# Reading a nanobody interface with ADP-ribose pyrophosphatase

The target, an ADP-ribose pyrophosphatase from Bacilli: MANYIREIRSKVGHMPIFLNAVAGAVVNEQGQLLLQKRTDAGNWSLPGGMMEYGETFVETLQREMKEDAGLLVEPVKALHTFDQGFTTYPNGDQAQIICRFYLVKPVGGSLAEADPKETLALQYFDFDQLPPLFNQQSRDMISFVQAYLQAH

The starting nanobody (VHH): QVQLAESGGGLVQAGGSLRLSCAASGRGFDKYNMGWFRQAPGKERDFVAGINPSGDESYYADSVKGRFTITRDNYKNTLYLQMDSLKPEDTAVYYCKGVVFGPFPFVGFAVWGQGTLVTVSS

The two are predicted to dock like this:
Amino acid sequence: MANYIREIRSKVGHMPIFLNAVAGAVVNEQGQLLLQKRTDAGNWSLPGGMMEYGETFVETLQREMKEDAGLLVEPVKALHTFDQGFTTYPNGDQAQIICRFYLVKPVGGSLAEADPKETLALQYFDFDQLPPLFNQQSRDMISFVQAYLQAH
Amino acid sequence: QVQLAESGGGLVQAGGSLRLSCAASGRGFDKYNMGWFRQAPGKERDFVAGINPSGDESYYADSVKGRFTITRDNYKNTLYLQMDSLKPEDTAVYYCKGVVFGPFPFVGFAVWGQGTLVTVSS
């Protein structure tokens, strides 16, 4: 259901709703993190997207990683679930966004296969030379990846 | 929230230039990620250029890099697209888009203008 948010808003107006999202971290053999620059947002962030009705988290993860990064992936670890994503949009719409964040392993595809409607650029970065990030949430997500890698 | 209106489209010969404007009315223009998109006849809407809220970072589709320049004036609440070295394949309806995101870039509040037609003749 490509327009779930539009449909639910048409029925409930601005009232608070829950939205579910998934994001995936890819770390290559050189220890570099894959980041994405999206066509509708500035600065770099982790690939991911909204869960569609009828999907599991892993199904969402695999669909969004293919669309955003061109990669077929398997989950390695659920690093964290972010549940404090409260926002009020300029039109008064209210949401609490739940994001399940995975470390993933590529098992196919390539960055060249990313959907150009979703993704302007993809690049692996060293953790000590990260580009300007989308926001503090993106920085927090990256810190979970670093913590996991240091402990394992 | 803002409402967006594009202007500056028209007919131009290949190699020529145009400057598009997108006037924002309402509140909070300086909080929006802004962008230009275009839709050629029979094609899907494509990304052209984007600019962050402060205006200090801009980014472009490969097809327009070096030819187009996006800027914004947060005092005048206006987004611009300077289009130089125009080609027939730049012919499209050009749309202004603004987006405010929550904590994740996966979902935001988006507004679109109605579009302005650019025709580049050979």
């Amino acid at each position: 259901m490509a327009n779930y948010i539009r449909e639910i808003r048409s029925k409930v107006g601005h009232m608070p709703i829950f939205l579910n999202a998934v994001a995936g971290a890819v770390v290559n053999e050189q220890g570099q993190l894959l980041l994405q620059k999206r066509t509708d947002a500035g600065n770099w962030s982790l690939p991911g997207g909204m869960m569609e009705y009828g999907e599991t988290f892993v199904e969402t993860l695999q669909r969004e990683m293919k669309e955003d990064a061109g990669l077929l992936v398997e989950p390695v670890k659920a690093l964290h679930t972010f549940d404090q994503g409260f926002t009020t949009y300029p039109n008064g719409d209210q949401a609490q966004i739940i994001c399940r964040f995975y470390l993933v392993k590529p098992v196919g595809g390539s960055l060249a296969e990313a959907d150009p409607k979703e993704t302007l650029a993809l690049q692996y970065f060293d953790f000590d030379q990260l580009p300007p990030l989308f926001n503090q949430q993106s920085r927090d997500m990256i810190s979970f990846v670093q913590a996991y890698l240091q402990a394992h | 929230q803002v409402q967006l209106a594009e202007s500056g489209g028209g007919l131009v010969q290949a190699g020529g230039s145009l400057r598009l404007s997108c006037a924002a009315s309402g509140r909070g223009f300086d909080k929006y990620n802004m962008g230009w998109f275009r839709q050629a006849p029979g094609k899907e809407r494509d990304f052209v250029a984007g600019i962050n809220p402060s205006g200090d970072e801009s980014y472009y589709a490969d097809s327009v890099k070096g030819r187009f320049t996006i800027t914004r004036d947060n005092y005048k609440n206006t987004l611009y697209l300077q289009m130089d070295s125009l080609k027939p394949e730049d012919t499209a309806v050009y749309y202004c888009k603004g987006v405010v995101f929550g904590p994740f870039p996966f979902v935001g509040f988006a507004v679109w203008g109605q579009g302005t037609l650019v025709t580049v003749s050979s």

The binder makes most of its contacts through CDR3, which lies against target strands carrying Ala21, Ala23, Arg38, Gly48 to Met50, Ile97 and Cys99, and reaches helical Gln137 and Met141. Other contacts involve the target loops around Ala41, Pro90 and Lys117. Numbering runs sequentially along each chain, without an antibody scheme.

Every binding verdict here, like every structure, comes from prediction rather than measurement. Each candidate is built on the current lead and compared with it.

## CDR3 and its flanking tyrosines

The first candidate combines valine 100 to leucine with proline 105 to leucine, and for binding, the pair is predicted to be very harmful. Binder Leu100 still touches target Pro90, and Leu105 still rests against target Arg38 and Phe134, but the backbone hydrogen bond to Arg38 disappears and the pose shifts. Leucine may fit poorly at 105, though either replacement could be responsible.

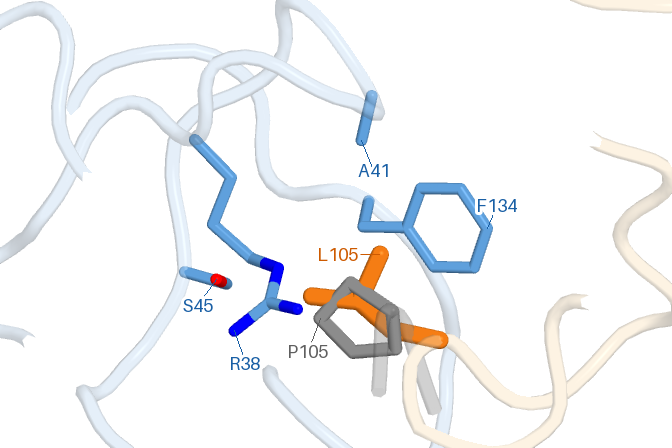
Proline 105 to leucine, with the old side chain gray, the new one orange, and target Arg38, Ala41, Ser45 and Phe134 blue. These views use one predicted model apiece and draw its polar contacts as dashes; the description keeps to bonds found in a majority of the models.

For glycine 102 to alanine, the computed call is strongly unfavorable. The glycine only grazes target Thr87, Tyr89, Phe134 and Asn135. Alanine gains a backbone hydrogen bond to Tyr89, but binder Phe106 loses contact with target Pro47 and Met50. The loop may need glycine's small size or backbone freedom to seat its other residues.

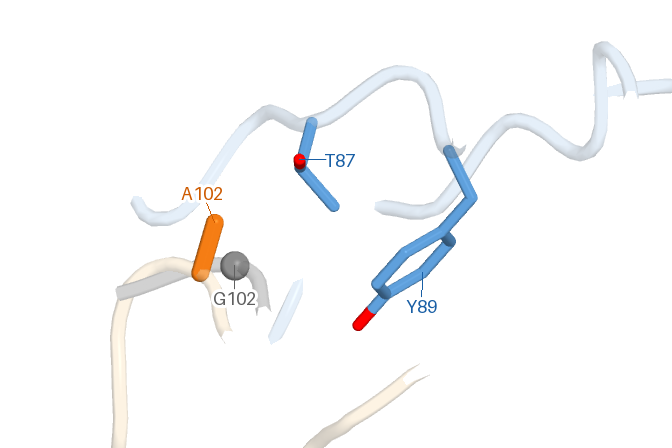
Glycine 102 to alanine, beside target Thr87 and Tyr89.

The candidate with tyrosine 32 to glutamine and tyrosine 59 to phenylalanine is predicted to perform far worse than the current lead. Binder Tyr32, in CDR1, ordinarily leans on target Pro90, while Tyr59, in CDR2, hydrogen bonds to the backbone of target Ala41 and Gly42. Phenylalanine lacks the hydroxyl for such bonds, but the variant cannot be placed reliably, so the cause stays open.

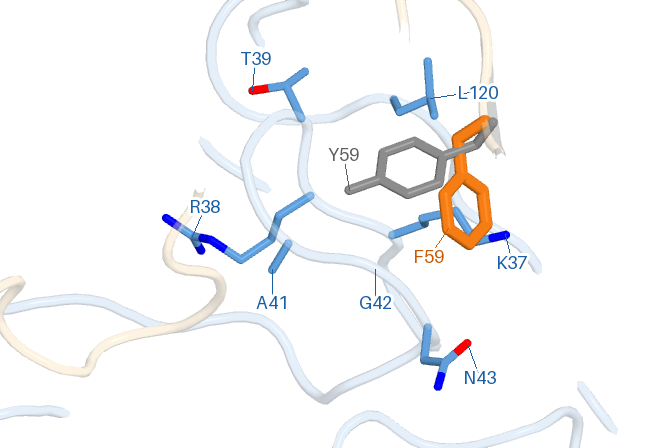
Tyrosine 59 to phenylalanine, overlaid on the earlier pose near target Ala41, Gly42 and Leu120.

## The CDR3 aromatics and the target strands

If phenylalanine 104 to tryptophan and phenylalanine 106 to tryptophan are introduced together, binding is expected to stay about the same. Both positions keep their partners. Binder Trp104 adds target Phe82, and Trp106 adds target Arg38, Cys99 and a hydrogen bond to the Gly48 backbone. The extra contacts bring no net benefit, and the starting design remains the lead.

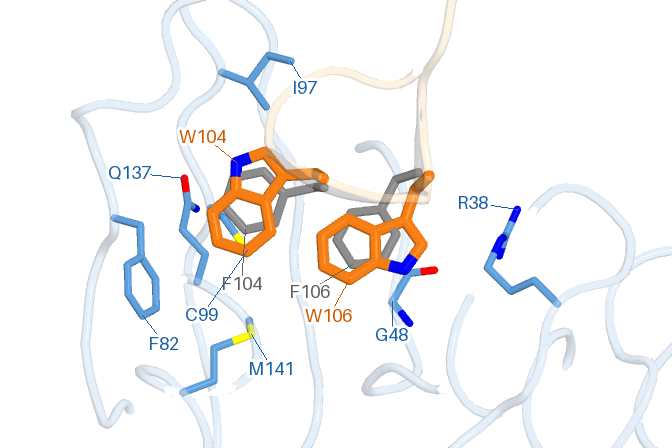
Phenylalanines 104 and 106 to tryptophan, among target Arg38, Gly48, Phe82 and Cys99.

Next come phenylalanine 104 to tyrosine and phenylalanine 106 to tryptophan. The predicted outcome is a gain of affinity, and both are carried forward. Binder Trp106 makes the same contacts as in the previous candidate. Tyr104 keeps target Ile97 and Cys99, gives up Met141 and hydrogen bonds to Gln137. These two candidates differ only at 104, so tyrosine is preferred to tryptophan there, plausibly because it suits a nonpolar patch with a polar edge.

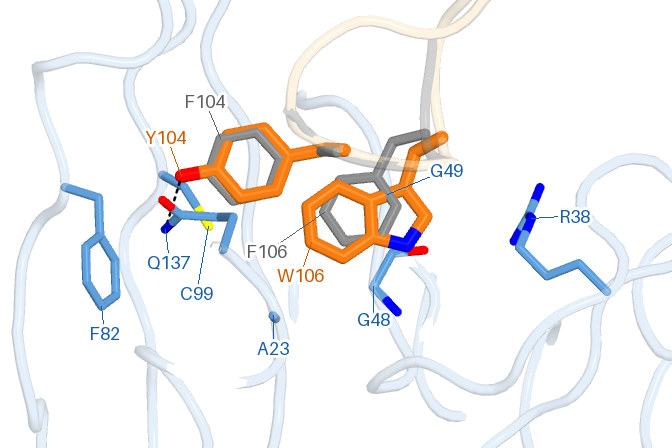
Phenylalanine 104 to tyrosine and phenylalanine 106 to tryptophan, with target Arg38, Gly48, Cys99 and Gln137.

With phenylalanine 101 to histidine and valine 107 to phenylalanine, the binder is expected to bind more avidly than the current lead, and both replacements stay. Binder Val107 rested on target Met50, whereas Phe107 also reaches Met1, Ile5, Leu19 and Tyr89, a hydrophobic surface suited to a broad ring. His101 keeps target Ala41 and Phe134 but releases Asp40.

Binder Asn33 now touches target Ala41 and hydrogen bonds to the Asp40 and Gly42 backbones, while binder Tyr59 and Trp106 lose their bonds to target Gly42 and Gly48, respectively. Neither replacement can take the credit alone.

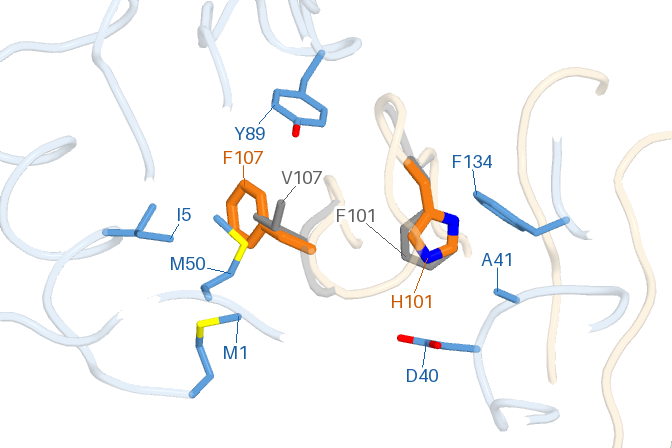
Valine 107 to phenylalanine and phenylalanine 101 to histidine, with target Ile5, Ala41, Met50, Tyr89 and Phe134.

## Around the Ala41 loop, the strands and Pro90

For binding, tyrosine 59 to lysine with glycine 102 to glutamate is predicted to be severely harmful. No dependable pose emerges. In the lead, binder Tyr59 bonds to the backbone of target Thr39 and Ala41 and lies against Leu120, a combination lysine probably cannot reproduce. Glutamate also brings bulk and charge to a position where even alanine fares badly.

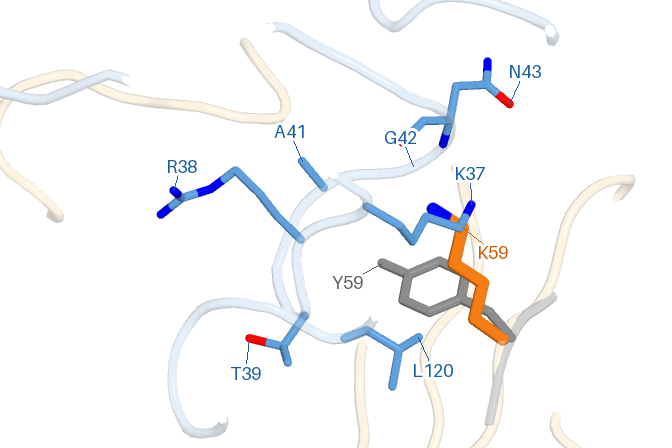
Tyrosine 59 to lysine, overlaid on the earlier pose near target Thr39, Ala41, Gly42 and Leu120.

Tryptophan 106 to glutamine is evaluated alone, and the predicted effect is strongly unfavorable. Glutamine preserves the hydrogen bond that the lead's tryptophan makes to the target Leu46 backbone, along with contacts to Arg38, Gly48 and Gly49. It loses Ala21, Ala23, Pro47 and Cys99. This suggests that filling the nonpolar space matters, and that the hydrogen bond is not enough.

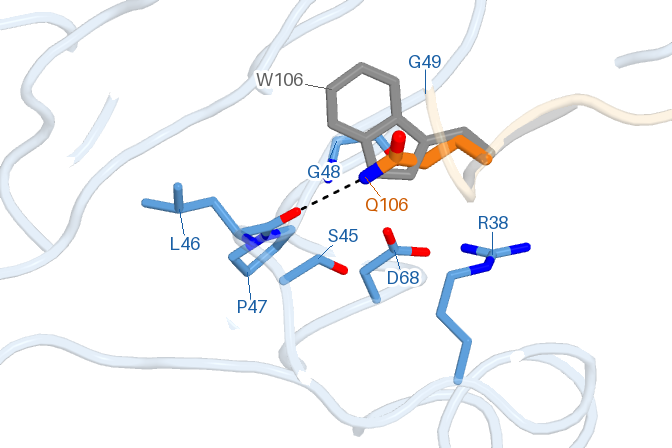
Tryptophan 106 to glutamine, beside target Arg38, Leu46, Pro47 and Gly48.

The tyrosine 32 to isoleucine candidate is modelled as performing far worse than the current lead. Tyrosine lies against target Pro90, whereas isoleucine finds no stable partner. Binder Asn33 also loses its bond to target Asp40, and binder Glu57 lets go of target Gly42 and Asn43. Aromatic faces pair well with proline rings, and a shorter, branched side chain may not reach.

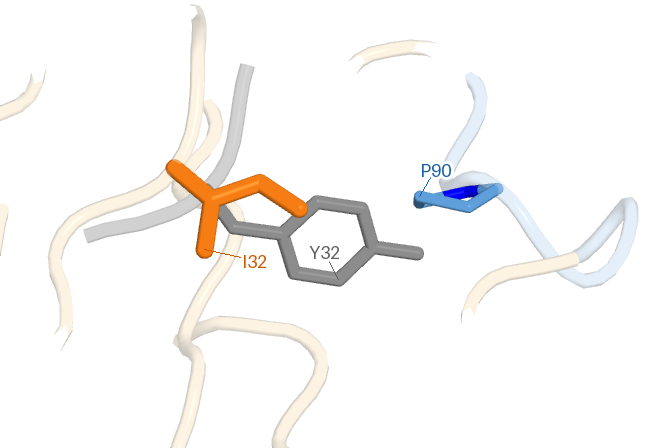
Tyrosine 32 to isoleucine, near target Pro90.

If proline 103 to glycine is introduced, binding is predicted to weaken sharply. The backbone hydrogen bond to target Asn135 survives, but contact with Gly85 and Thr87 goes, and binder Glu57 again leaves target Gly42 and Asn43. Proline probably supplies both a small packing surface and stiffness for CDR3.

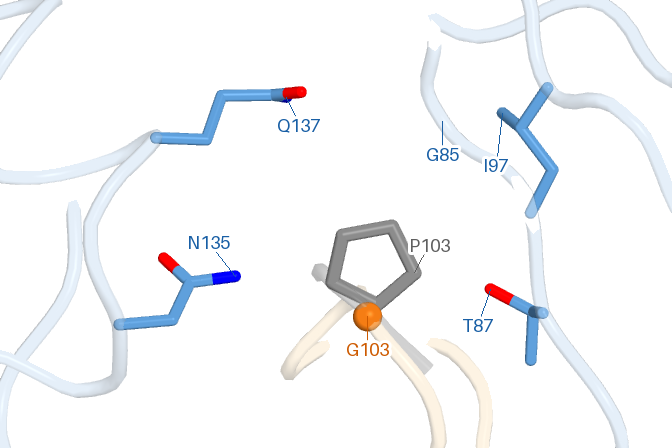
Proline 103 to glycine, with target Gly85, Thr87 and Asn135.

For asparagine 33 to aspartate, the predicted outcome is a large loss of affinity. There is no trustworthy pose to inspect, but the lead offers a clue in binder Asn33's bonds to the target Asp40 and Gly42 backbones. Aspartate has nearly the same shape, yet it lacks the amide hydrogen bond donor and would put a negative charge near Asp40.

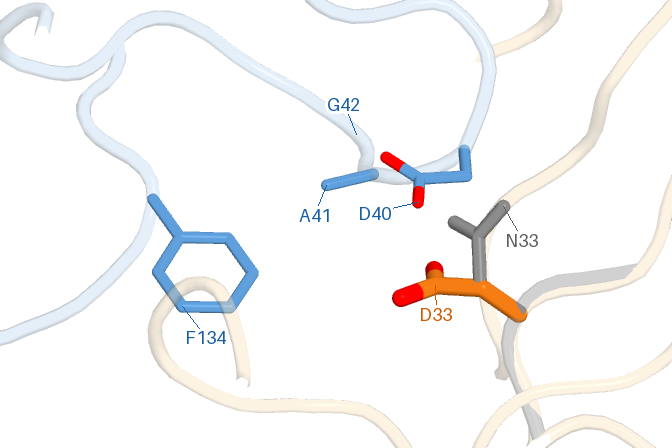
Asparagine 33 to aspartate, overlaid on the earlier pose near target Asp40, Ala41 and Gly42.

The asparagine 33 to leucine candidate is expected to bind far less avidly than the current lead. Its placement is also uncertain. Leucine is uncharged, so repulsion cannot account for both results at this position. The simpler inference is that the target loop's backbone needs the amide, which both replacements remove.

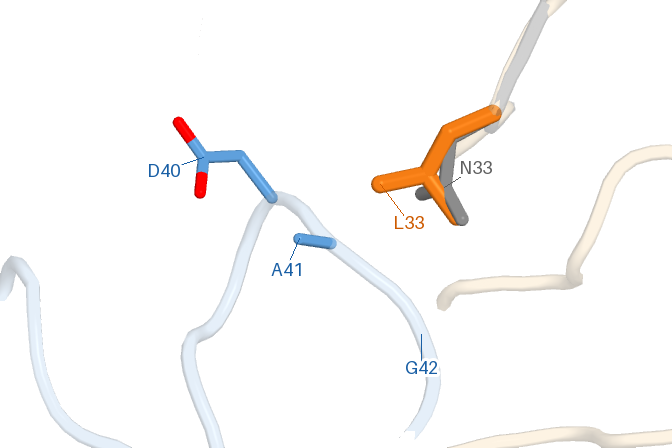
Asparagine 33 to leucine, overlaid on the earlier pose beside target Asp40, Ala41 and Gly42.

## The CDR3 tip

Tyrosine 104 to valine with phenylalanine 107 to glycine is predicted to harm binding. Binder Val104 keeps target Ile97 and Cys99 but misses Gln137 and Met141, both of which Tyr104 reaches in the current lead. Gly107 merely brushes target Met50 and Tyr89 and loses Met1, Ile5 and Leu19. Reduced packing is a likely cause, though its division between the positions is unknown.

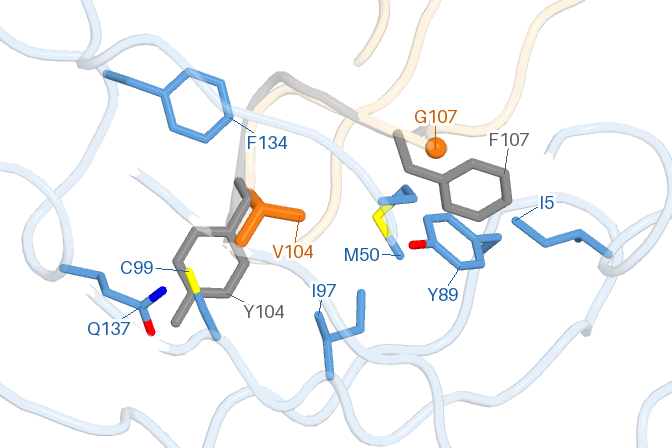
Tyrosine 104 to valine and phenylalanine 107 to glycine, with target Ile5, Met50, Tyr89, Ile97 and Gln137.

On proline 103 to serine, the computed verdict is strongly unfavorable. The binder adopts a different pose, with serine hydrogen bonding to target Asp40 in place of proline's contacts with Gly85, Thr87 and Asn135. Together with the glycine result, this suggests that the proline ring holds the loop in shape.

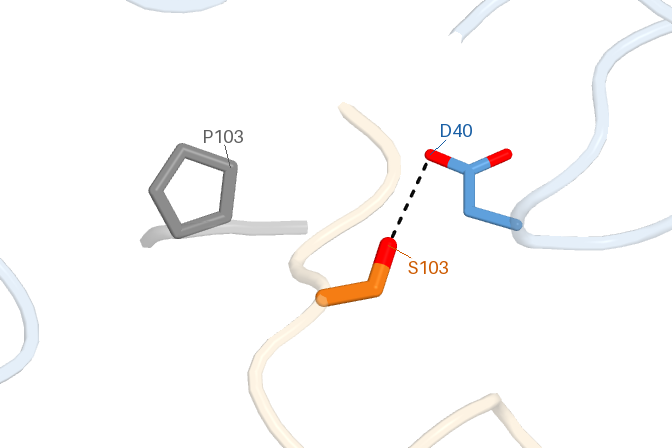
Proline 103 to serine near target Asp40, with the old binder overlaid on the new pose.

The candidate with tyrosine 104 to phenylalanine and proline 105 to serine is predicted to perform on par with the current lead, which stays in place. Binder Phe104 keeps its packing but loses the hydrogen bond to target Gln137. Ser105 no longer nestles against target Arg38, but retains the backbone bond to it and adds a hydrogen bond to Ser45. Binder Lys97 also gains a salt bridge with target Asp40, so gains and losses may cancel.

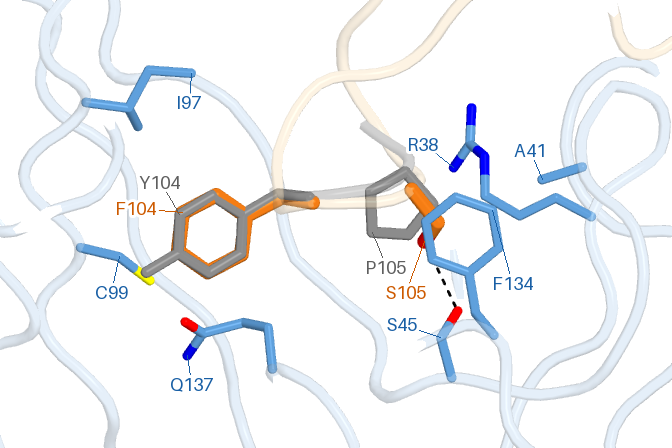
Tyrosine 104 to phenylalanine and proline 105 to serine, with target Arg38, Ser45, Phe134 and Gln137.

## CDR2 beside target Lys37

If glutamate 57 to aspartate is introduced, binding is predicted to improve, and this candidate becomes the lead. Binder Asp57 keeps the salt bridge to target Lys37, the contact with Asn43 and the hydrogen bond to its backbone, while dropping Gly42. The contacts do not explain the gain, although a shorter side chain may cost less flexibility to hold in place.

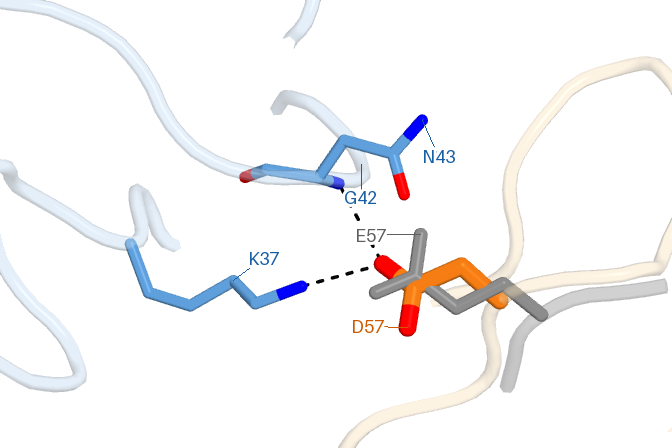
Glutamate 57 to aspartate, with target Lys37, Gly42 and Asn43.

## The whole interface

The best design overall carries Asp57, His101, Tyr104, Trp106 and Phe107. It is predicted to bind far better than the start, with a confidently modelled interface.

Its sequence: QVQLAESGGGLVQAGGSLRLSCAASGRGFDKYNMGWFRQAPGKERDFVAGINPSGDDSYYADSVKGRFTITRDNYKNTLYLQMDSLKPEDTAVYYCKGVVHGPYPWFGFAVWGQGTLVTVSS

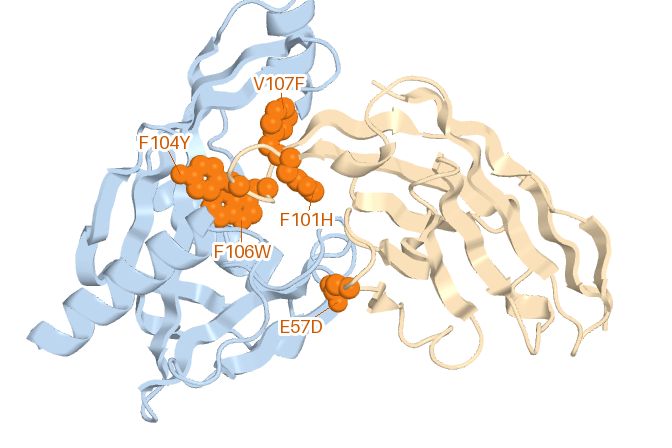
The final complex, with the target pale blue, the binder pale orange and side chains that differ from the start as orange spheres.

For this target, the predictions favor an aromatic CDR3 tip: a large ring at binder position 106 against target Ala21, Ala23 and Pro47, tyrosine at 104 between target Ile97 and Gln137, and phenylalanine at 107 over target Leu19 and Met50, supported in combination with binder His101. They also favor keeping binder Gly102 and Pro103, probably for loop shape. Position 105 accepts proline, or serine alongside Phe104, both retaining the backbone bond to target Arg38.

Around that core, they favor binder Tyr32 on target Pro90, binder Asn33 and probably Tyr59 bonding to the backbone of the target's Ala41 loop, and a short acid at 57 facing target Lys37. They argue against enlarging Gly102, opening the Pro103 ring, removing the Asn33 amide, or exchanging the rings at 32, 104, 106 and 107 for smaller, nonaromatic side chains.